# Side-chain changes in a minibinder against a DUF192 protein

The starting design was a 65-residue minibinder with two helices laid against a DUF192 domain-containing protein from Coriobacteriaceae. Every structure and every effect on binding described here came from computation, and none was measured.

Target sequence: MSFKYDIPCVATTRSGAEVPLSLRAAKTFRDKAIGYMGARSIAKFCGTVYSRGRSFHTLFMRIPVDVCWIGRFDPSNQSWPVVSLDASVAPWRILFAPRGAVGGIEVAPGTFTESDRPLLIRRLD

Starting binder: DHLSKEEVREEIGYLAILIEMVRGHRRRRREAGEPASAILERHEDSALRLLRKARREFEELERAQ

Computed backbone of the complex, before any changes:
């Protein structure tokens, strides 16, 4: 089984680096609850956007995950502001949204670093 | 930023599932004779607080209809 990552994006980091991403959208709270449970890997530069959510979990995960906390999608510039990064979150954790975050983007571990965290993620489609 | 009534209802569903997963794992550990996990206990407590908050938020949004 494979996920369809059909939302091309680019993240711009604190240093100005641009990181290409391929995302899928989670549609239901059950999609959010399942997440990447049981996955042995997440393809490099791939991940899932949860446009709304005040918490995420890594229960039953086999691998860590990078979590980008995002604000509201801005349709005028086709982007999510990134509020903060939790890099390489270990399995068996529950994360809570920081102030200003309304959702999150989970991506493959090691996609970002906290020292050069993403500031903005823009959809290219 | 505010969630709509529908978005809060979805958050309640998510939190209910999360709490049941944590409770189930804590139960499995007890049945296997494993020591209690302070981390899992804190996670359950935090999720319960968020669920109570989300339920209050839902009731407020229903009254505003």
């Amino acid at each position: 089984m494979s996920f369809k990552y059909d939302i091309p994006c680019v993240a711009t980091t604190r240093s100005g680096a641009e990181v290409p991403l391929s995302l899928r959208a989670a549609k239901t709270f059950r999609d959010k609850a399942i997440g990447y449970m049981g996955a042995r890997s997440i393809a490099k530069f791939c991940g899932t956007v949860y446009s709304r959510g005040r918490s995420f979990h890594t229960l039953f995960m086999r691998i860590p995950v990078d979590v980008c906390w995002i604000g509201r999608f801005d349709p005028s510039n086709q982007s999510w502001p990134v509020v903060s990064l939790d890099a390489s979150v270990a399995p068996w954790r529950i994360l809570f949204a920081p102030r200003g975050a309304v959702g999150g983007i989970e991506v493959a571990p090691g996609t970002f670093t906290e020292s050069d965290r993403p500031l903005l993620i823009r959809r290219l489609d | 930023d505010h969630l709509s009534k529908e978005e809060v209802r979805e958050e309640i569903g998510y939190l209910a599932i999360l709490i049941e997963m944590v409770r189930g794992h804590r139960r499995r550990r007890r049945e296997a004779g494993e020591p209690a996990s302070a981390i899992l206990e804190r996670h359950e407590d935090s999720a319960l607080r968020l669920l109570r908050k989300a339920r209050r938020e839902f009731e407020e949004l229903e009254r505003a209809q």

The binder's N-terminal loop and the start of helix 1 met the target's R52, R54 and R72. Further along, helix 1 set Y14, I17, L18 and M21 against a surface including target F29, A33, M37, H57 and L59. Helix 2 lay along target R93, I94 and F96.

Each mutant was built on the best design at that point, called the parent, and compared with it. Changed residues belong to the binder, and the partners listed for them belong to the target.

## L3W, E11M and Y14W

L3 rested on target R54, E11 formed a salt bridge with K32, and Y14 lay against K32, A33, S55 and H57. Think of these changes as a predicted downgrade to binding. The mutant could not be placed reliably, leaving its contacts unknown. Losing a charge pair while fitting in two bulky indoles may have been too disruptive.

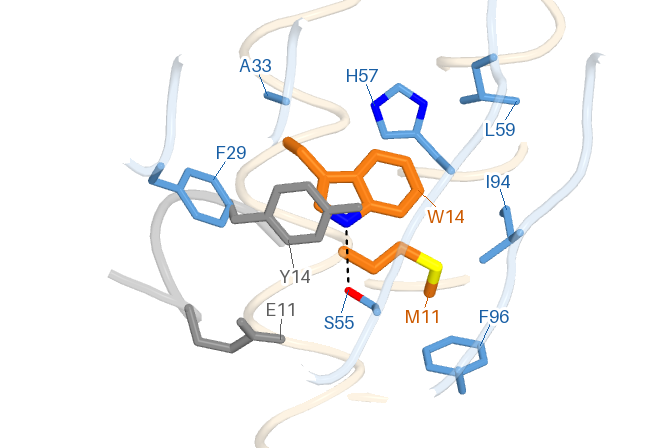
Y14W and E11M near target A33, S55 and H57, with old side chains gray, new ones orange and target residues blue. The close-ups each come from a single predicted structure, whose polar contacts are dashed; a bond that most other predictions lack is treated as absent in the text.

## E7N, Y14L and M21N

E7 paired with target R52, Y14 covered A33 and H57, and M21 touched M37, H57, L59 and F60. Our calculations indicated that the mutant disfavored complex formation. No dependable pose emerged. It had given up a charge and an aromatic ring, and a short polar asparagine probably suited M21's greasy surroundings poorly.

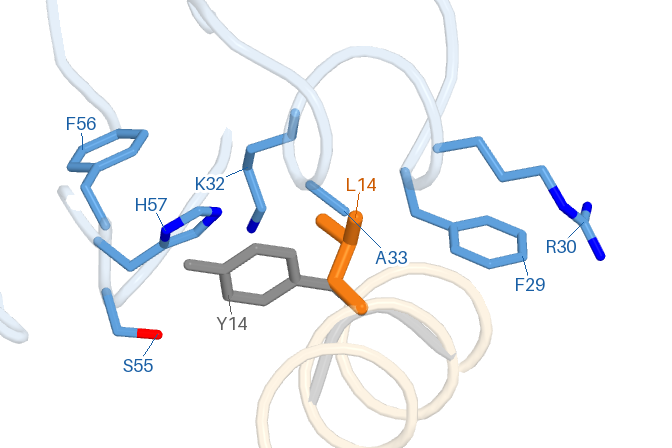
Y14L, overlaid on the parent's pose, near target K32, A33, S55 and H57.

## D1S, E7Q and E11S

Binder D1, E7 and E11 formed salt bridges with target R72, R52 and K32, respectively. Checked in silico, the mutant looked like a weaker binder. Its position was uncertain, but removing three acids facing a basic surface plausibly cost electrostatic attraction.

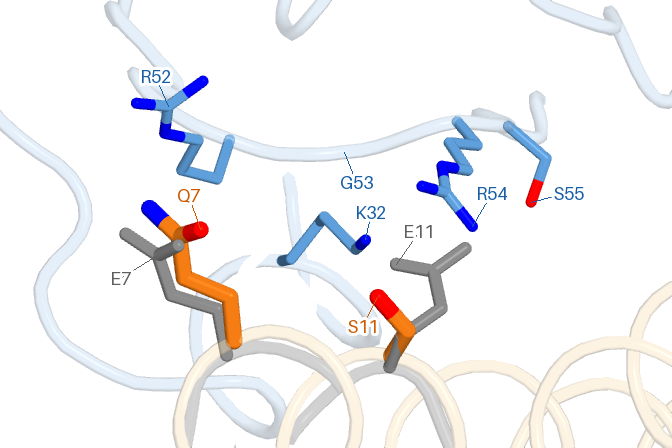
E11S and E7Q, overlaid on the parent's pose, near target K32, R52 and R54.

## E10D, I39S and E57S

E10 leaned on target F29, I39 grazed W92 and R93, and E57 paired with R54. Computed against the parent, the outcome was about flat for binding, and the changes were not kept. The pose was unreliable, so this only hinted that these contacts were dispensable.

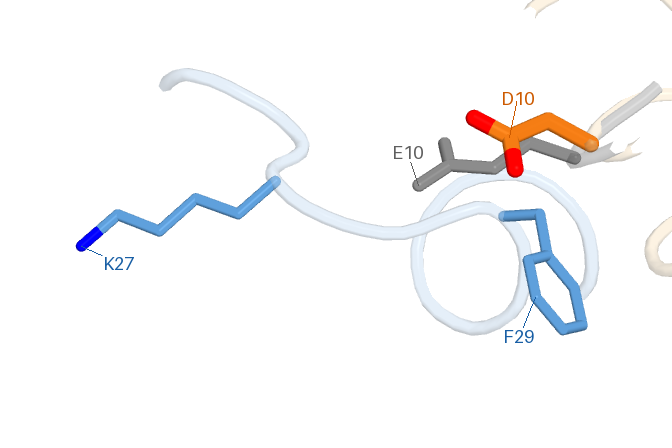
E10D beside target K27 and F29.

## I17L

I17 sat against target F29 and A33. The change left the binder about equally good in the prediction, and was not adopted. Leucine preserves size and hydrophobicity, which may explain the tie, though its contacts could not be established.

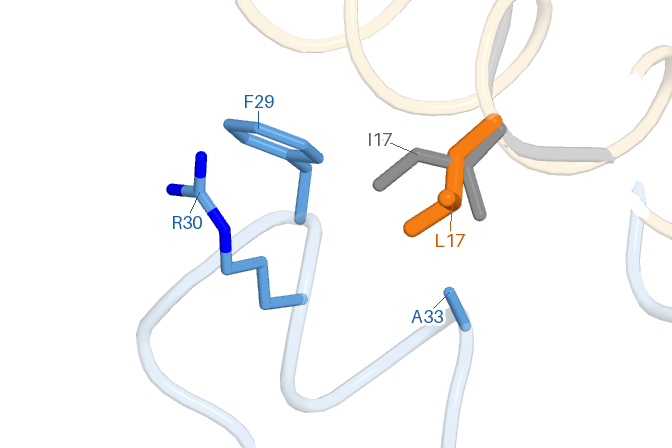
I17L beside target F29, R30 and A33.

## E11M, Y14F and I39L

E11 and Y14 both met target K32, with Y14 also reaching A33, S55 and H57, while I39 only brushed W92 and R93. This set amounted to a computed step down in binding, with no trustworthy pose. Phenylalanine retained the ring, so the missing hydroxyl or the lost E11 charge were plausible causes, though neither was isolated.

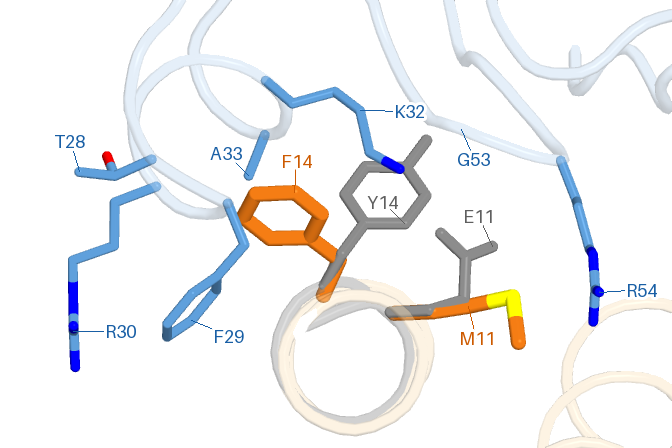
Y14F and E11M, overlaid on the parent's pose, near target K32, A33 and R54.

## E11Q, L18H and H43E

E11 paired with target K32, and L18 touched H57, L59 and I94. H43 lay on R93 and I94 and hydrogen-bonded to the I94 backbone. The calculations indicated that the mutant formed the complex less favorably. Its placement was unresolved. Besides neutralizing E11, it brought polar groups toward largely nonpolar partners, where shedding water may have been costly.

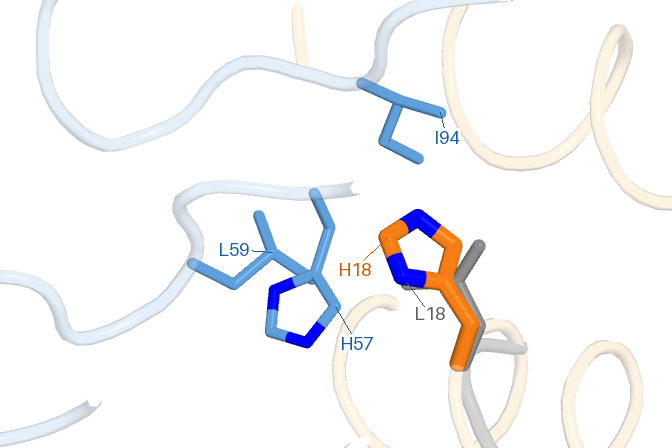
L18H, overlaid on the parent's pose, near target H57, L59 and I94.

## E11N and L18G

E11 supplied the salt bridge to target K32, and L18 covered H57, L59 and I94. In silico, the pair looked like a binder downgrade. The model settled on no clear pose. Asparagine cannot replace the charge, and glycine both removes packing surface and tends to destabilize helices, so either could have contributed.

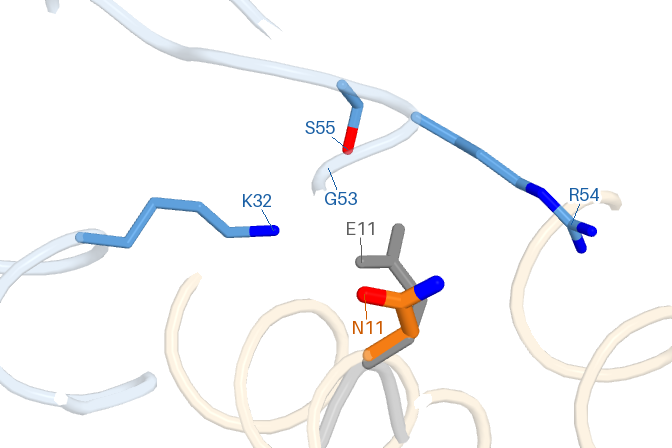
E11N, overlaid on the parent's pose, near target K32, R54 and S55.

## D1Q, E10V and Y14D

D1 met target R72 and V102, E10 touched F29, and Y14 spanned K32, A33, S55 and H57. Against the parent, the computed outcome was negative for binding, and the pose was indeterminate. Aspartate offers little of tyrosine's broad surface. Every Y14 replacement had scored worse, suggesting a preference for tyrosine, although each came with other changes.

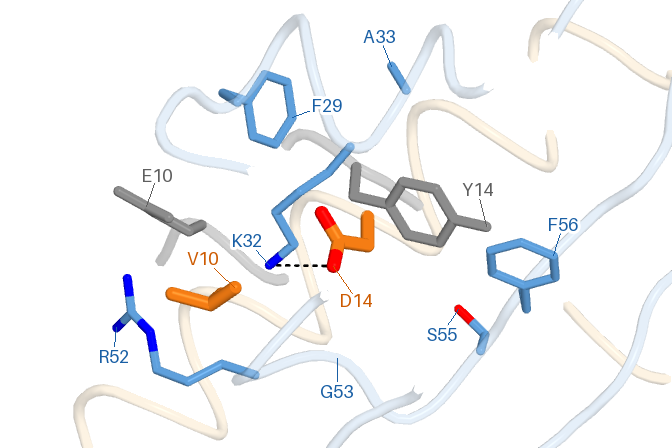
Y14D and E10V near target F29, K32, A33 and S55.

## L3F, E10L and I17M

L3 touched target R54, E10 touched F29, and I17 touched F29 and A33. These changes left predicted binding about where it was, and the starting design remained the parent.

F3 spread across target R52, G53, R54 and V102, binder H2 gained a backbone hydrogen bond to R52, and M17 kept isoleucine's partners. However, L10 only skimmed F29, and binder L18 lost L59. Gains and losses may have cancelled.

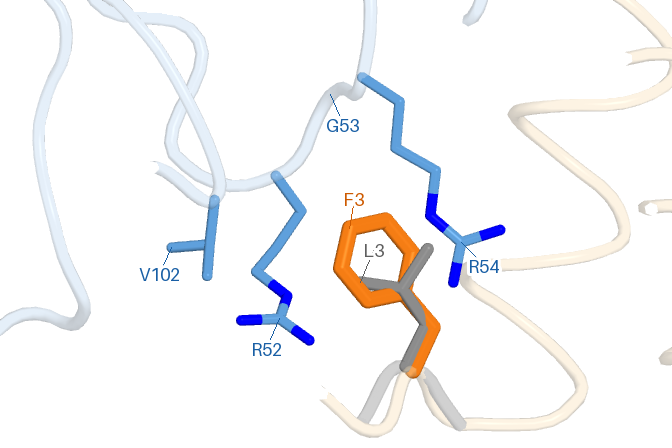
L3F against target R52, G53, R54 and V102.

## K5I and H43L

K5 had no lasting target contact, while H43 lay on R93 and I94 with a hydrogen bond to the I94 backbone. Think of this pair as a predicted upgrade to binding. It became the parent.

I5 also stayed clear of the target, and L43 kept both packing partners without the hydrogen bond. Elsewhere, binder E11 gained a hydrogen bond to S55, V22 reached L59, and M21 lost F60. Together with the earlier H43E mutant, this suggested that the site preferred a nonpolar side chain, though an indirect effect of K5I could not be excluded.

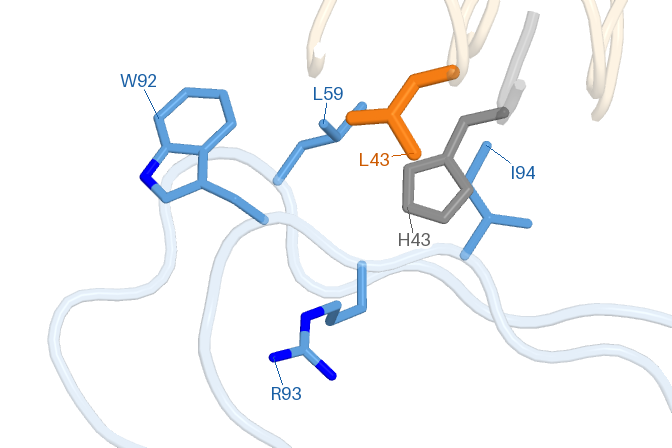
H43L beside target W92, R93 and I94.

## L3F, L18F and L40K

L3 rested on target R54, L18 on H57, L59 and I94, and L40 on W92. Our calculations indicated that the mutant was roughly neutral toward complex formation, so it was set aside.

F3 added target R52 and V102, while F18 and K40 kept their predecessors' partners. Binder E11 traded K32 and S55 for a salt bridge to R54, H2 moved its backbone hydrogen bond from R72 to R52, and M21 regained F60. The larger rings seemed to rearrange contacts without net benefit.

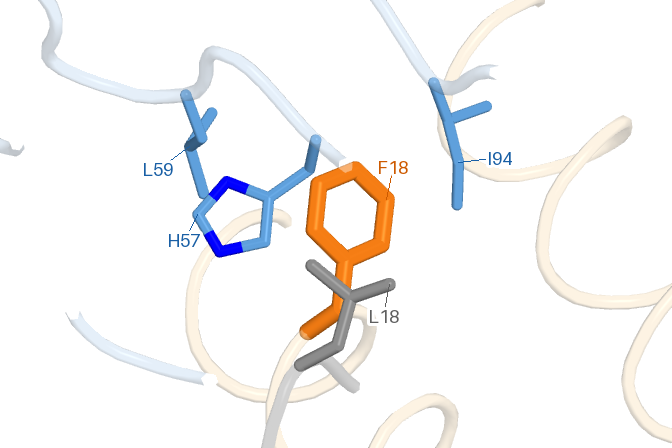
L18F against target H57, L59 and I94.

## M21H and L50S

M21 lay against target M37 and H57, and L50 against F96. Checked in silico, this looked like a large binder downgrade, and no reliable pose was found. Making a hydrophobic contact polar on each helix probably undermined two anchors at once.

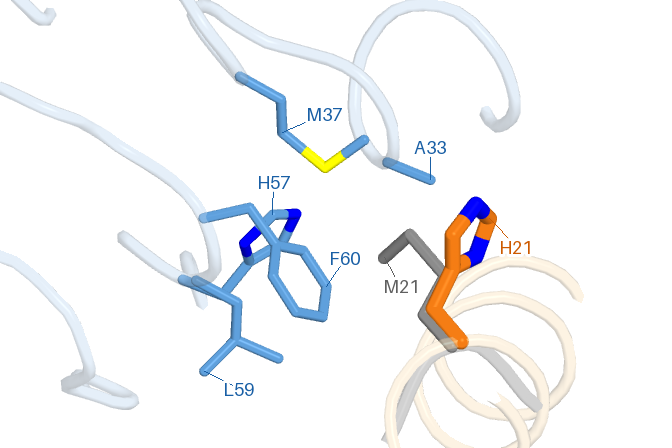
M21H near target M37, H57, L59 and F60.

## I17M, V22I and I39L

I17 touched target F29, R30 and A33, V22 touched L59, and I39 grazed W92. Computed against the parent, the outcome was strongly positive for binding, and all three changes were carried forward.

Each new side chain kept the same partners, while binder E10 left F29 for a salt bridge with R52. The contacts did little to explain so large a gain. Closer hydrophobic fit was possible, but I17M and I39L had appeared earlier in mutants that did not improve, and no change could be credited alone.

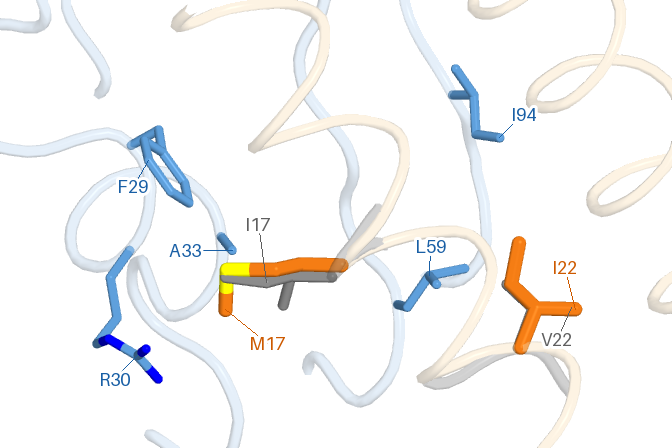
I17M and V22I near target F29, R30, A33 and L59.

## L18V

L18 contacted target H57, L59 and I94. The change left the design a stronger binder in the prediction, and was kept.

V18 touched only H57, while binder M21 gained L59. The smaller side chain may have let its neighbor settle against the target. Since phenylalanine had been tolerated, and histidine and glycine had appeared in poorer mutants, nonpolar character seemed to matter here, with compactness helping in this parent.

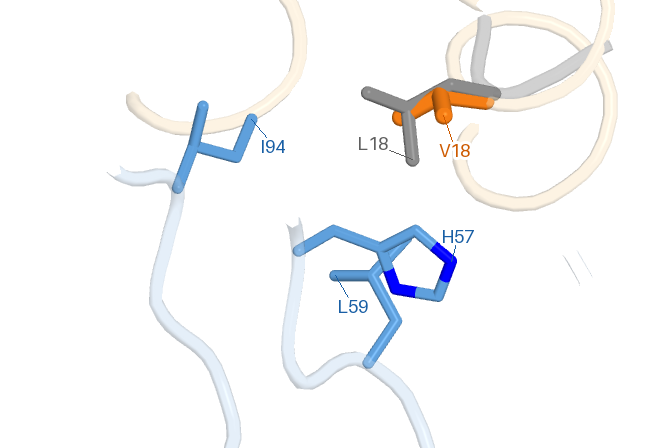
L18V beside target H57, L59 and I94.

## D1P, H2L and K53R

D1 by now only brushed target R72, G100 and V102, H2 made a backbone hydrogen bond to R72, and K53 had no persistent partner. Think of these changes as a predicted gain in binding. All three were retained.

P1 made no steady contact, while L2 kept the hydrogen bond and added packing on R54 and V102. R53 reached F96 but came near the like-charged target R54, which lost its salt bridge to binder E57. The added packing may have outweighed those electrostatic costs.

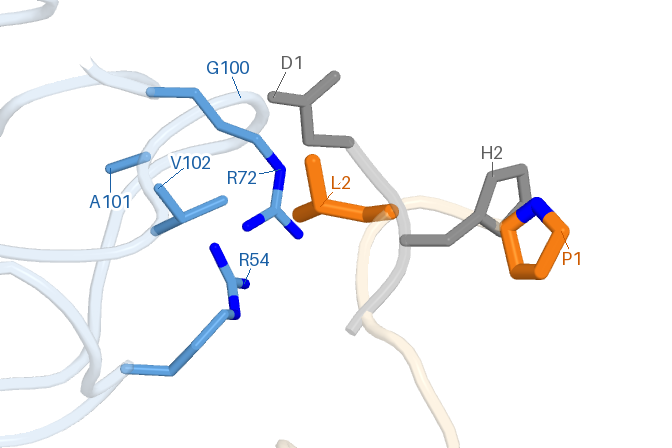
H2L and D1P near target R54, R72 and V102.

## The final design

The best design combined D1P, H2L, K5I, I17M, L18V, V22I, I39L, H43L and K53R. It was predicted to bind far better than the start, with a confidently modelled interface.

Final binder: PLLSIEEVREEIGYLAMVIEMIRGHRRRRREAGEPASALLERLEDSALRLLRRARREFEELERAQ

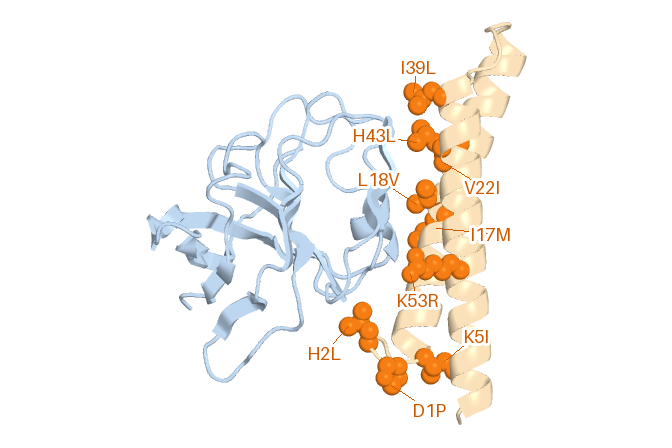
The final complex, with the target pale blue, the binder pale orange and side chains differing from the start as orange spheres.

## What the target wants

The predictions favored a hydrophobic center on helix 1: methionine at 17 against target F29 and A33, compact valine at 18 against H57, methionine at 21 against M37, H57 and L59, and isoleucine at 22 against L59. They also favored keeping tyrosine at 14, which in the final model packed on K32, A33, S55 and H57 and hydrogen-bonded to the H57 backbone.

Around that center, the favored design used glutamates at 7, 10 and 11 to meet target R52, R72 and K32. Leucines at 2 and 3 covered R54 and V102, while those at 43 and 50 secured helix 2 on the strand from W92 to F96.

The predictions argued against replacing Y14, neutralizing E7 or E11, using glycine at 18, or placing polar side chains at 18, 21 or 50, and extra aromatic bulk at 3 or 18 brought no clear gain. These cautions rested on combined changes, and only L18V was shown to improve predicted binding by itself.